Interviewer: The target is a ParE-like toxin domain protein from a type II toxin-antitoxin system of Alicyclobacillaceae.

Its sequence is: MNTYSVKFTKQAEKDFLRLDNVVKKHAAKAFMKLQADFNAGHTLSGSLGGVRSLEFSAPGGDYRAAYVVDGGDCLIFLVGSHENFYKEAERRYRSSVSLLKKRDRL

The starting antibody Fv is: VH: QVQLVQSGAEVKKPGASVKVSCKASGYTFTDSIINWMRQAPGQGLEWMGWIYPKAGFTTYADKFQGRVTFTLDTSISTAYMELSRLRSDDTAVYYCARENPELGNSFPYWGQGTLVTVSS VL: DVVMTQSPLSLPVTLGQPASISCRSSQSLLSSDGNSKLHWYLQKPGQSPQLLIYLVSNRASGVPDRFSGSGSGTDFTLKISRVEAEDVGVYYCMQSLESPVTFGQGTKLEIK

In silico complex, binder last:
Amino acid sequence: MNTYSVKFTKQAEKDFLRLDNVVKKHAAKAFMKLQADFNAGHTLSGSLGGVRSLEFSAPGGDYRAAYVVDGGDCLIFLVGSHENFYKEAERRYRSSVSLLKKRDRL
Amino acid sequence: QVQLVQSGAEVKKPGASVKVSCKASGYTFTDSIINWMRQAPGQGLEWMGWIYPKAGFTTYADKFQGRVTFTLDTSISTAYMELSRLRSDDTAVYYCARENPELGNSFPYWGQGTLVTVSS
Amino acid sequence: DVVMTQSPLSLPVTLGQPASISCRSSQSLLSSDGNSKLHWYLQKPGQSPQLLIYLVSNRASGVPDRFSGSGSGTDFTLKISRVEAEDVGVYYCMQSLESPVTFGQGTKLEIK
Repeated sequence: MNTYSVKFTKQAEKDFLRLDNVVKKHAAKAFMKLQADFNAGHTLSGSLGGVRSLEFSAPGGDYRAAYVVDGGDCLIFLVGSHENFYKEAERRYRSSVSLLKKRDRL
Repeated sequence: QVQLVQSGAEVKKPGASVKVSCKASGYTFTDSIINWMRQAPGQGLEWMGWIYPKAGFTTYADKFQGRVTFTLDTSISTAYMELSRLRSDDTAVYYCARENPELGNSFPYWGQGTLVTVSS
Repeated sequence: DVVMTQSPLSLPVTLGQPASISCRSSQSLLSSDGNSKLHWYLQKPGQSPQLLIYLVSNRASGVPDRFSGSGSGTDFTLKISRVEAEDVGVYYCMQSLESPVTFGQGTKLEIK
């Protein structure tokens, strides 16, 4: 049974809403794969151990989403182009993700 | 043209739930995010969250987290907002609105509003 | 949350005279794309809000050119060059940069 929910932190919500409708549709197709299989992205290492990355293409280039799996949720905390993606993922992951997960649950 | 037609006014008792519908026409329903707002009598506008019909993704304002649920019936191009455990201060007109990212994520189209009255 | 503060909250105006409404945000509304995510709505009596101005200064479709918007950063202004009877209602500014989306308190424009 495929039971994962896709959720956004506030920062990732902002990332997603900034996408134009065409890119947003491609992102949505990619993120729907996570509903069926949280392993649709690949694991990261080092300072981003515990983080997964999901890659997708859209008009205008290549994009990535960083997420963590939390119970029945795939919590996306970054959506962006692949340029500087891992640096920004590290910043967001270290600074706020576990606090935001607690706040989103409340 | 683009229209959002909402369900009719409701009178509820405290502790009940209400489900407001928003039927879209004149565009491809799954293309645009639907935002929900409310307005208490004589008060300003308050944002409640959004749903993306293409994938069912939702975000709820913190104030409503745990009491509000957005759902869809894409076969009839309709979005729903359900608010549970109603209180008297939930009395308001509830609006759906279509967001447009090309207009800076402003809301160019609004439903006509649904008055929900919560009284003993 | 981004706090949006409008002034005045009540604006009585003589027909044919100009009107000006201020909106201030608690933080910059400038997006990375160079746009400030500030919009204006009019809610006429008994109606839903309608979009007047998007992205500070762009008039929505069908909005008369007597409406204009300006501003940057945290300070924004809506101007009506000559108020007409149909302009009566409550004006709201809204920011769409940060979640949650937030509105100003509203400015009620009335004809004296």

Where is the site?

Designer: On a mostly helical, lysine-rich surface that includes acidic E13 and a hydrophobic patch around F16. Target residues have no prefix, while H: and L: mark the binder's heavy and light chains, each numbered sequentially. All structures and outcomes here are model predictions, unverified by experiment.

Interviewer: What does H:K54E do? The CDR-H2 lysine only grazes A28 and M32.

Designer: It improves predicted binding and is carried forward. The glutamate rests against K25, and removing a positive charge near K25 and K29 probably relieves repulsion.

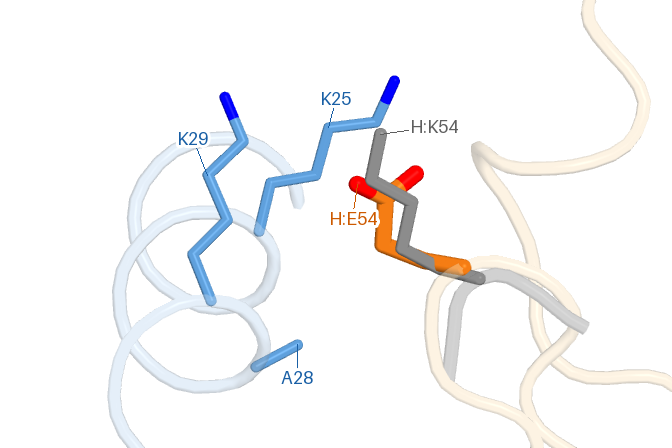
H:K54E beside K25, A28 and K29, with the old side chain gray, the new one orange and target residues blue. Dashes in these pictures mark polar contacts in a single prediction; the text follows the consensus of the predictions, so the two can differ.

Interviewer: And H:I33L, where the CDR-H1 isoleucine lies against K24?

Designer: Predicted binding is essentially unchanged, so isoleucine stays. Leucine meets K24 too, apparently doing the same job.

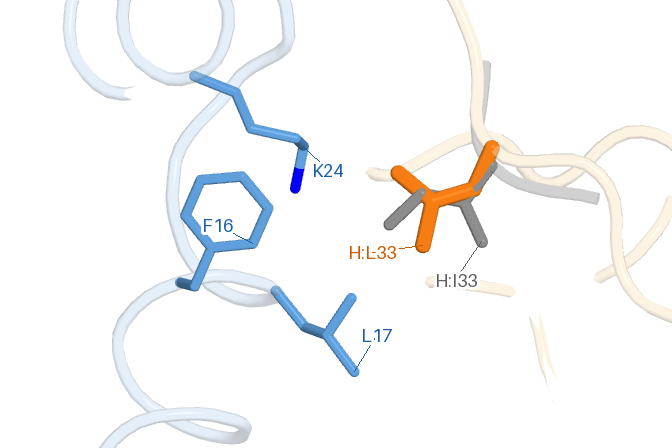
H:I33L near F16, L17 and K24.

Interviewer: Take H:E54K, H:A55P and L:E98G together. The old residues contact K25, M32 and K14, respectively.

Designer: That candidate greatly underperforms in silico and cannot be placed reliably. It restores the unfavorable lysine, removes a salt bridge to K14 and may distort CDR-H2 with proline.

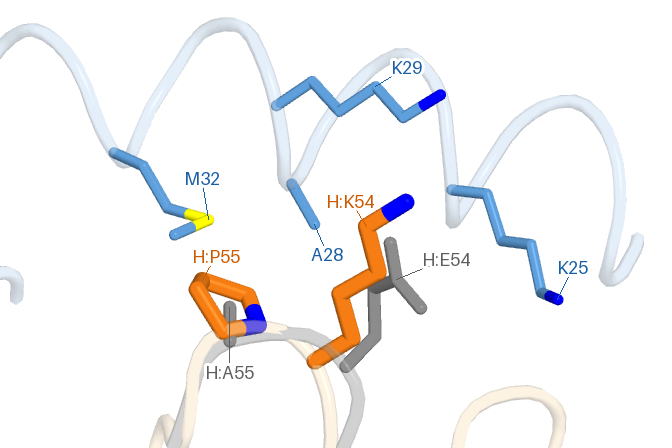
H:E54K and H:A55P overlaid on the earlier pose, near K25 and M32.

Interviewer: What about H:S32A, H:I33L and H:T59K? Serine brushes N21, isoleucine meets K24, and threonine touches E13.

Designer: This is expected to be a stronger binder and becomes the best design so far. H:K59 forms a salt bridge with E13, H:L33 adds contact with L17, and L:E98 gains a bridge to K10. The new charge pairs plausibly help, though no edit can take sole credit.

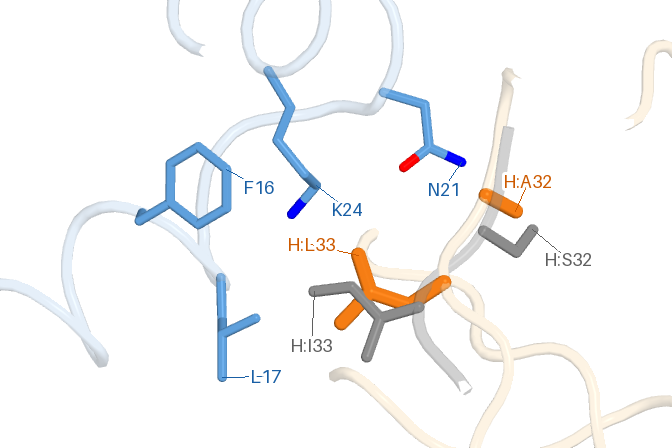
H:I33L and H:S32A near L17, N21 and K24.

Interviewer: In CDR-L3, L:L97 hardly reaches K14. How does L:L97I fare?

Designer: It performs about equally in silico and is not kept. Isoleucine remains just as peripheral.

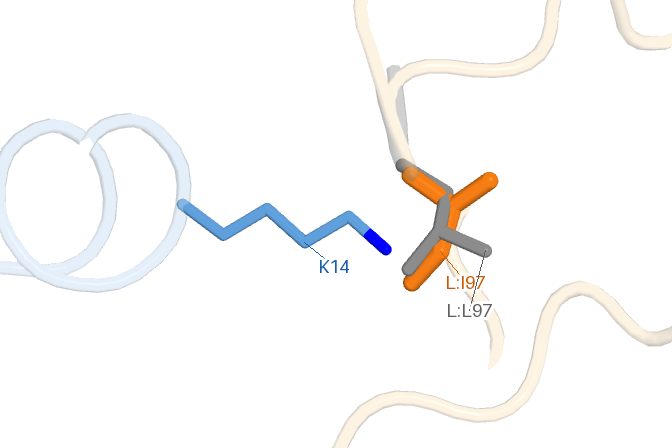
L:L97I beside K14.

Interviewer: And H:N105L with L:S31Q? The CDR-H3 asparagine hydrogen-bonds to the L17 backbone, while the serine skims R18.

Designer: Expected affinity holds level, and neither is adopted. Leucine packs against L17 and glutamine against R18. That may offset losing the hydrogen bond, along with contacts to D20, K24 and the K25 backbone.

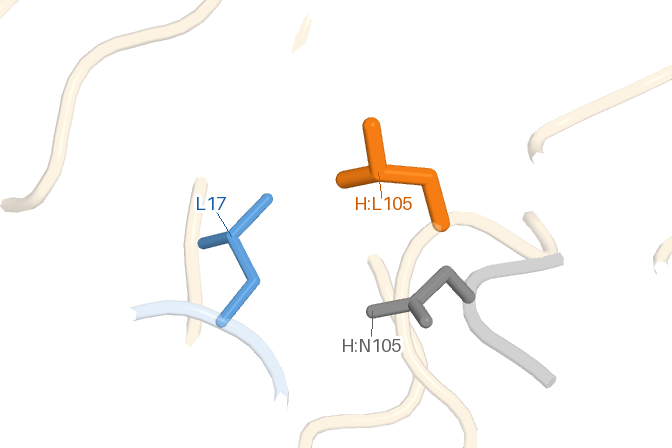
H:N105L beside L17, with the old binder overlaid on the new pose.

Interviewer: What if H:N105I alone replaces that asparagine at L17?

Designer: Predicted binding is reduced. Isoleucine gives up the same contacts as leucine yet scarcely reaches L17, so it seems to offer nothing in return.

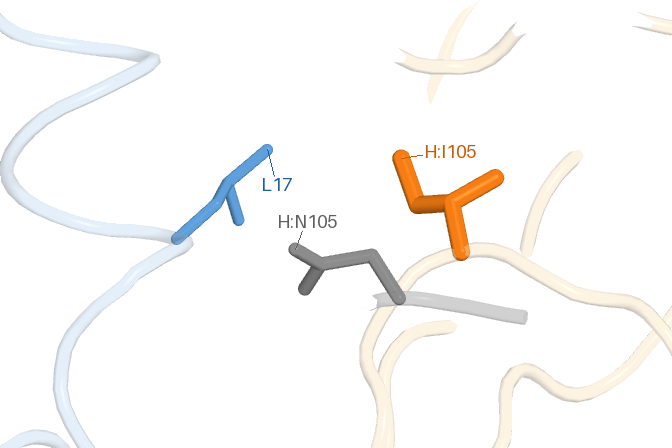
H:N105I beside L17.

Interviewer: Consider H:F57L, L:L97K and L:S99L. Phenylalanine sits among V6, F8, F16, A28 and F31, leucine grazes K14, and serine hydrogen-bonds to E13.

Designer: The candidate is expected to be a far weaker binder, and its placement is uncertain. Lost hydrophobic bulk, a positive charge near K14 and the missing hydroxyl could all contribute.

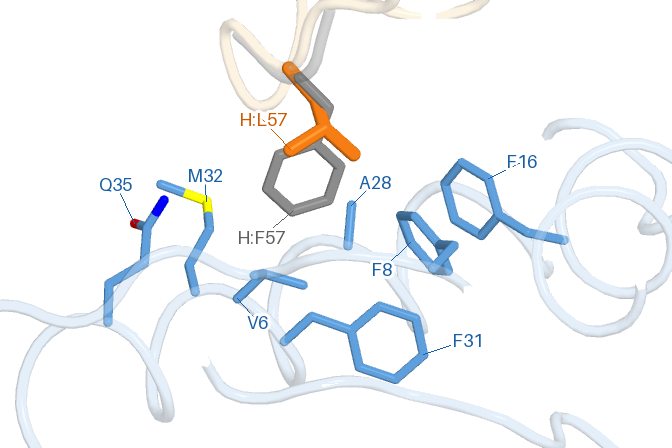
H:F57L overlaid on the earlier pose, among V6, F8, F16 and F31.

Interviewer: And H:F57L by itself, in that same patch?

Designer: It underperforms in silico, though less severely. Leucine retains V6 and A28 but loses F8, F16 and F31, suggesting that this aromatic cluster needs a large ring to fill it.

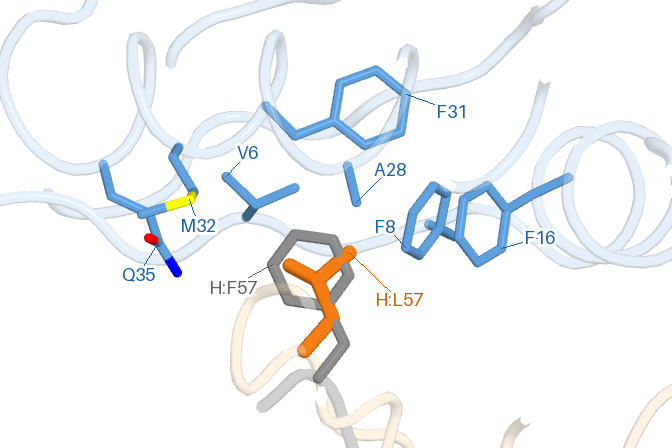
H:F57L among V6, F8, F16, A28 and F31.

Interviewer: H:D31 makes a salt bridge with K25, and its backbone hydrogen-bonds to N21. What follows from H:D31Q?

Designer: Predicted binding barely moves, so aspartate stays. The backbone bond survives while the salt bridge goes, implying that the bridge is dispensable.

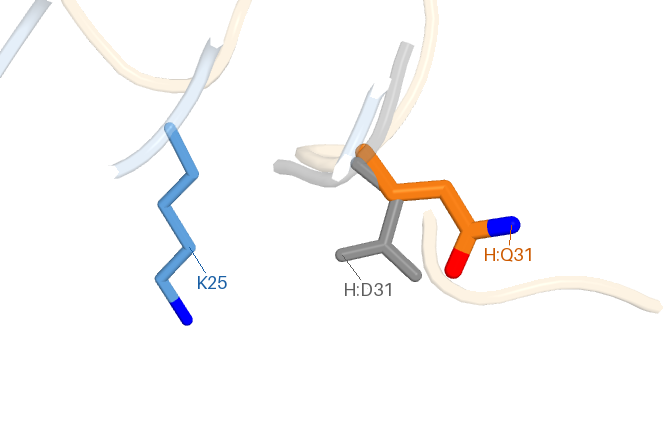
H:D31Q beside K25.

Interviewer: How about L:L97R, replacing the leucine at the fringe of K14?

Designer: The edit is expected to reduce affinity. Arginine puts a positive charge close to K14, probably repelling it, and the hydrogen bond from L:S32 to R18 disappears.

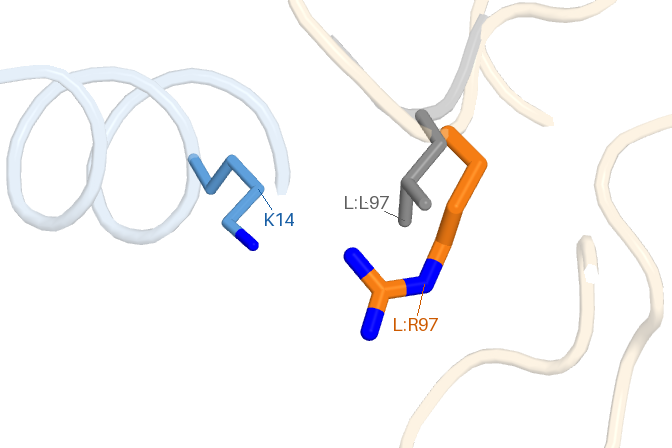
L:L97R beside K14.

Interviewer: In CDR-H3, H:E99 lightly touches L17. What does H:E99D do?

Designer: It leaves predicted binding about the same and is set aside. The shorter acid has no stable target contact, and L:E98 loses its bridge to K10 at no evident cost.

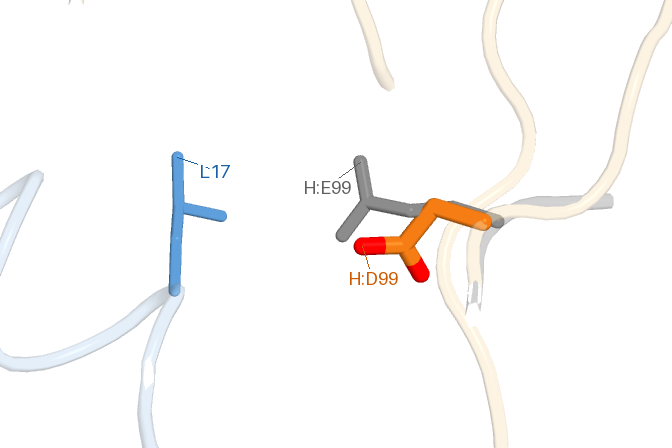
H:E99D near L17.

Interviewer: Take H:F29L, H:E54K and H:K59T. Phenylalanine has no lasting target contact, glutamate meets K25, and lysine pairs with E13.

Designer: Predicted binding is sharply reduced, with no dependable pose. The two reversions probably spoil the charge match, while the part played by H:F29L is unclear.

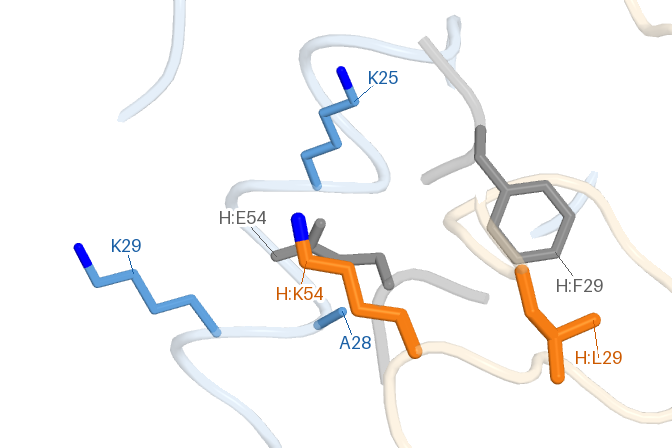
H:E54K and H:F29L, shown with K25, A28 and K29.

Interviewer: What if H:E54M replaces the glutamate against K25?

Designer: It roughly ties the best design so far in silico, so glutamate remains. Methionine lies along K25 and K29. Since a neutral residue serves, avoiding positive charge here seems to matter more than supplying an acid.

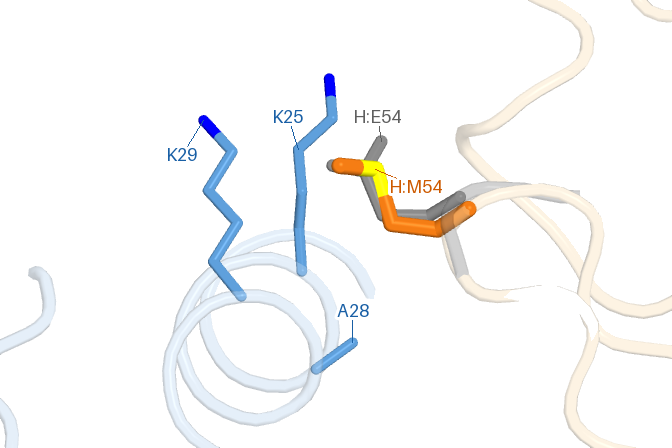
H:E54M near K25, A28 and K29.

Interviewer: And H:T28S with H:N105V? Threonine brushes K25, and asparagine bonds to the L17 backbone.

Designer: A weaker binder is expected. Serine makes no consistent contact, and valine hardly reaches L17. As with isoleucine, branching near the backbone may fit poorly, although this candidate does not isolate that edit.

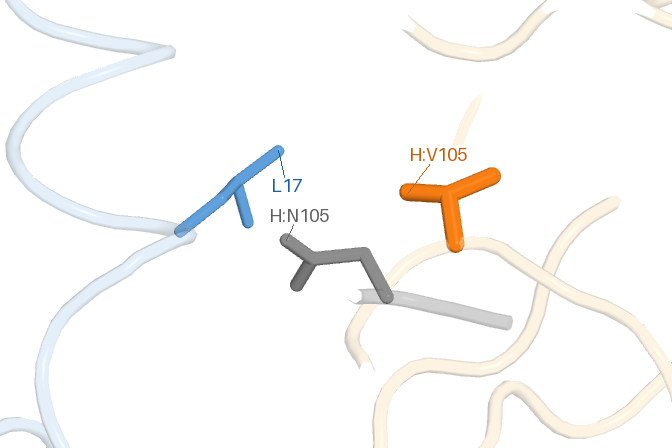
H:N105V beside L17.

Interviewer: What about H:E54K with L:S99D, where glutamate touches K25 and serine hydrogen-bonds to E13?

Designer: The pair underperforms by a wide margin in silico, and the model settles on no clear arrangement. Both edits would likely bring like charges together, lysine by K25 and aspartate by E13.

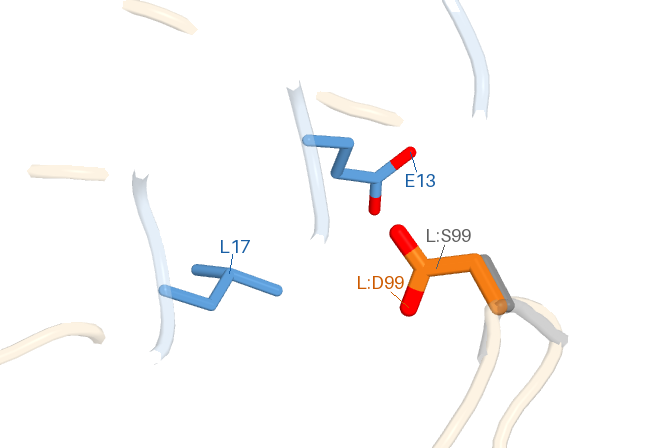
L:S99D overlaid on the earlier pose, near E13 and L17.

Interviewer: Consider H:D31Y with H:E99P. Aspartate engages N21 and K25, while glutamate skims L17.

Designer: Together they are expected to enhance affinity, and both are kept. Tyrosine lies against N21, replacing the backbone bond and salt bridge, while proline has no persistent target contact. Tyrosine packing or a stiffer CDR-H3 might be responsible, but the contacts do not settle it.

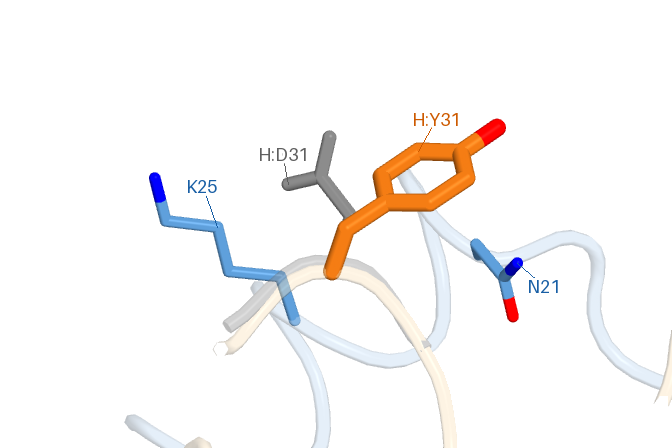
H:D31Y near N21 and K25.

Interviewer: And H:W50N with H:N105Q? Tryptophan hydrogen-bonds to E13 and presses against E13 and L17, while asparagine bonds to the L17 backbone.

Designer: Expected affinity falls steeply, and no trustworthy pose emerges. Losing the broad indole ring may leave a gap, and glutamine may be too long for the backbone bond.

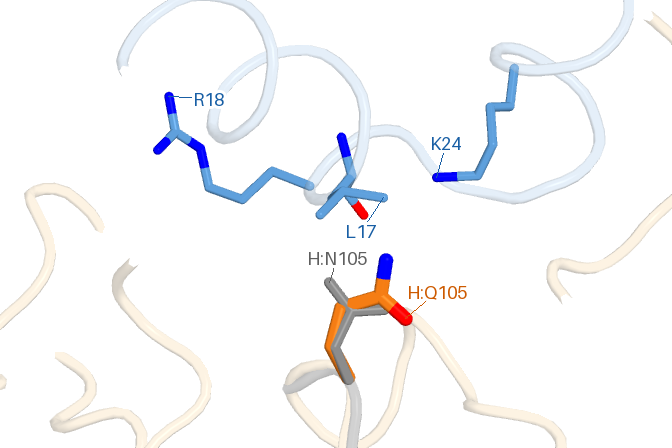
H:N105Q overlaid on the earlier pose, near L17, R18 and K24.

Interviewer: Which design is best overall?

Designer: The one carrying H:D31Y, H:S32A, H:I33L, H:K54E, H:T59K and H:E99P, with the light chain unchanged. It far outperforms the start in silico, and its interface is modelled confidently.

Its sequence is: VH: QVQLVQSGAEVKKPGASVKVSCKASGYTFTYALINWMRQAPGQGLEWMGWIYPEAGFTKYADKFQGRVTFTLDTSISTAYMELSRLRSDDTAVYYCARPNPELGNSFPYWGQGTLVTVSS VL: DVVMTQSPLSLPVTLGQPASISCRSSQSLLSSDGNSKLHWYLQKPGQSPQLLIYLVSNRASGVPDRFSGSGSGTDFTLKISRVEAEDVGVYYCMQSLESPVTFGQGTKLEIK

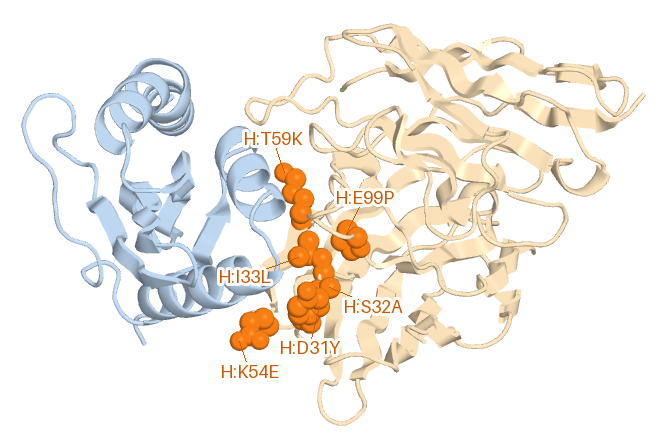
The whole final complex, with the target pale blue, the binder pale orange and side chains that differ from the start as orange spheres.

Interviewer: What does this target want from a binder?

Designer: The predictions favor an aromatic core in CDR-H2: H:F57 against F8, F16 and F31, H:Y52 against F16, K24 and A28, and H:W50 across E13 and L17. Of these, only H:F57 is probed by an edit on its own.

Around that core they favor matched polar partners, with H:K59 and L:S99 at E13, L:E98 at K10 and K14, and H:N105 at the L17 backbone. Glutamate or methionine suits heavy position 54, and H:Y31 with H:P99 is favored as a pair. They argue against shrinking H:F57 to leucine, replacing H:N105 with a beta-branched residue, and placing positive charge at heavy position 54 or light position 97, beside the target's lysines. An acid facing E13 is probably best avoided too.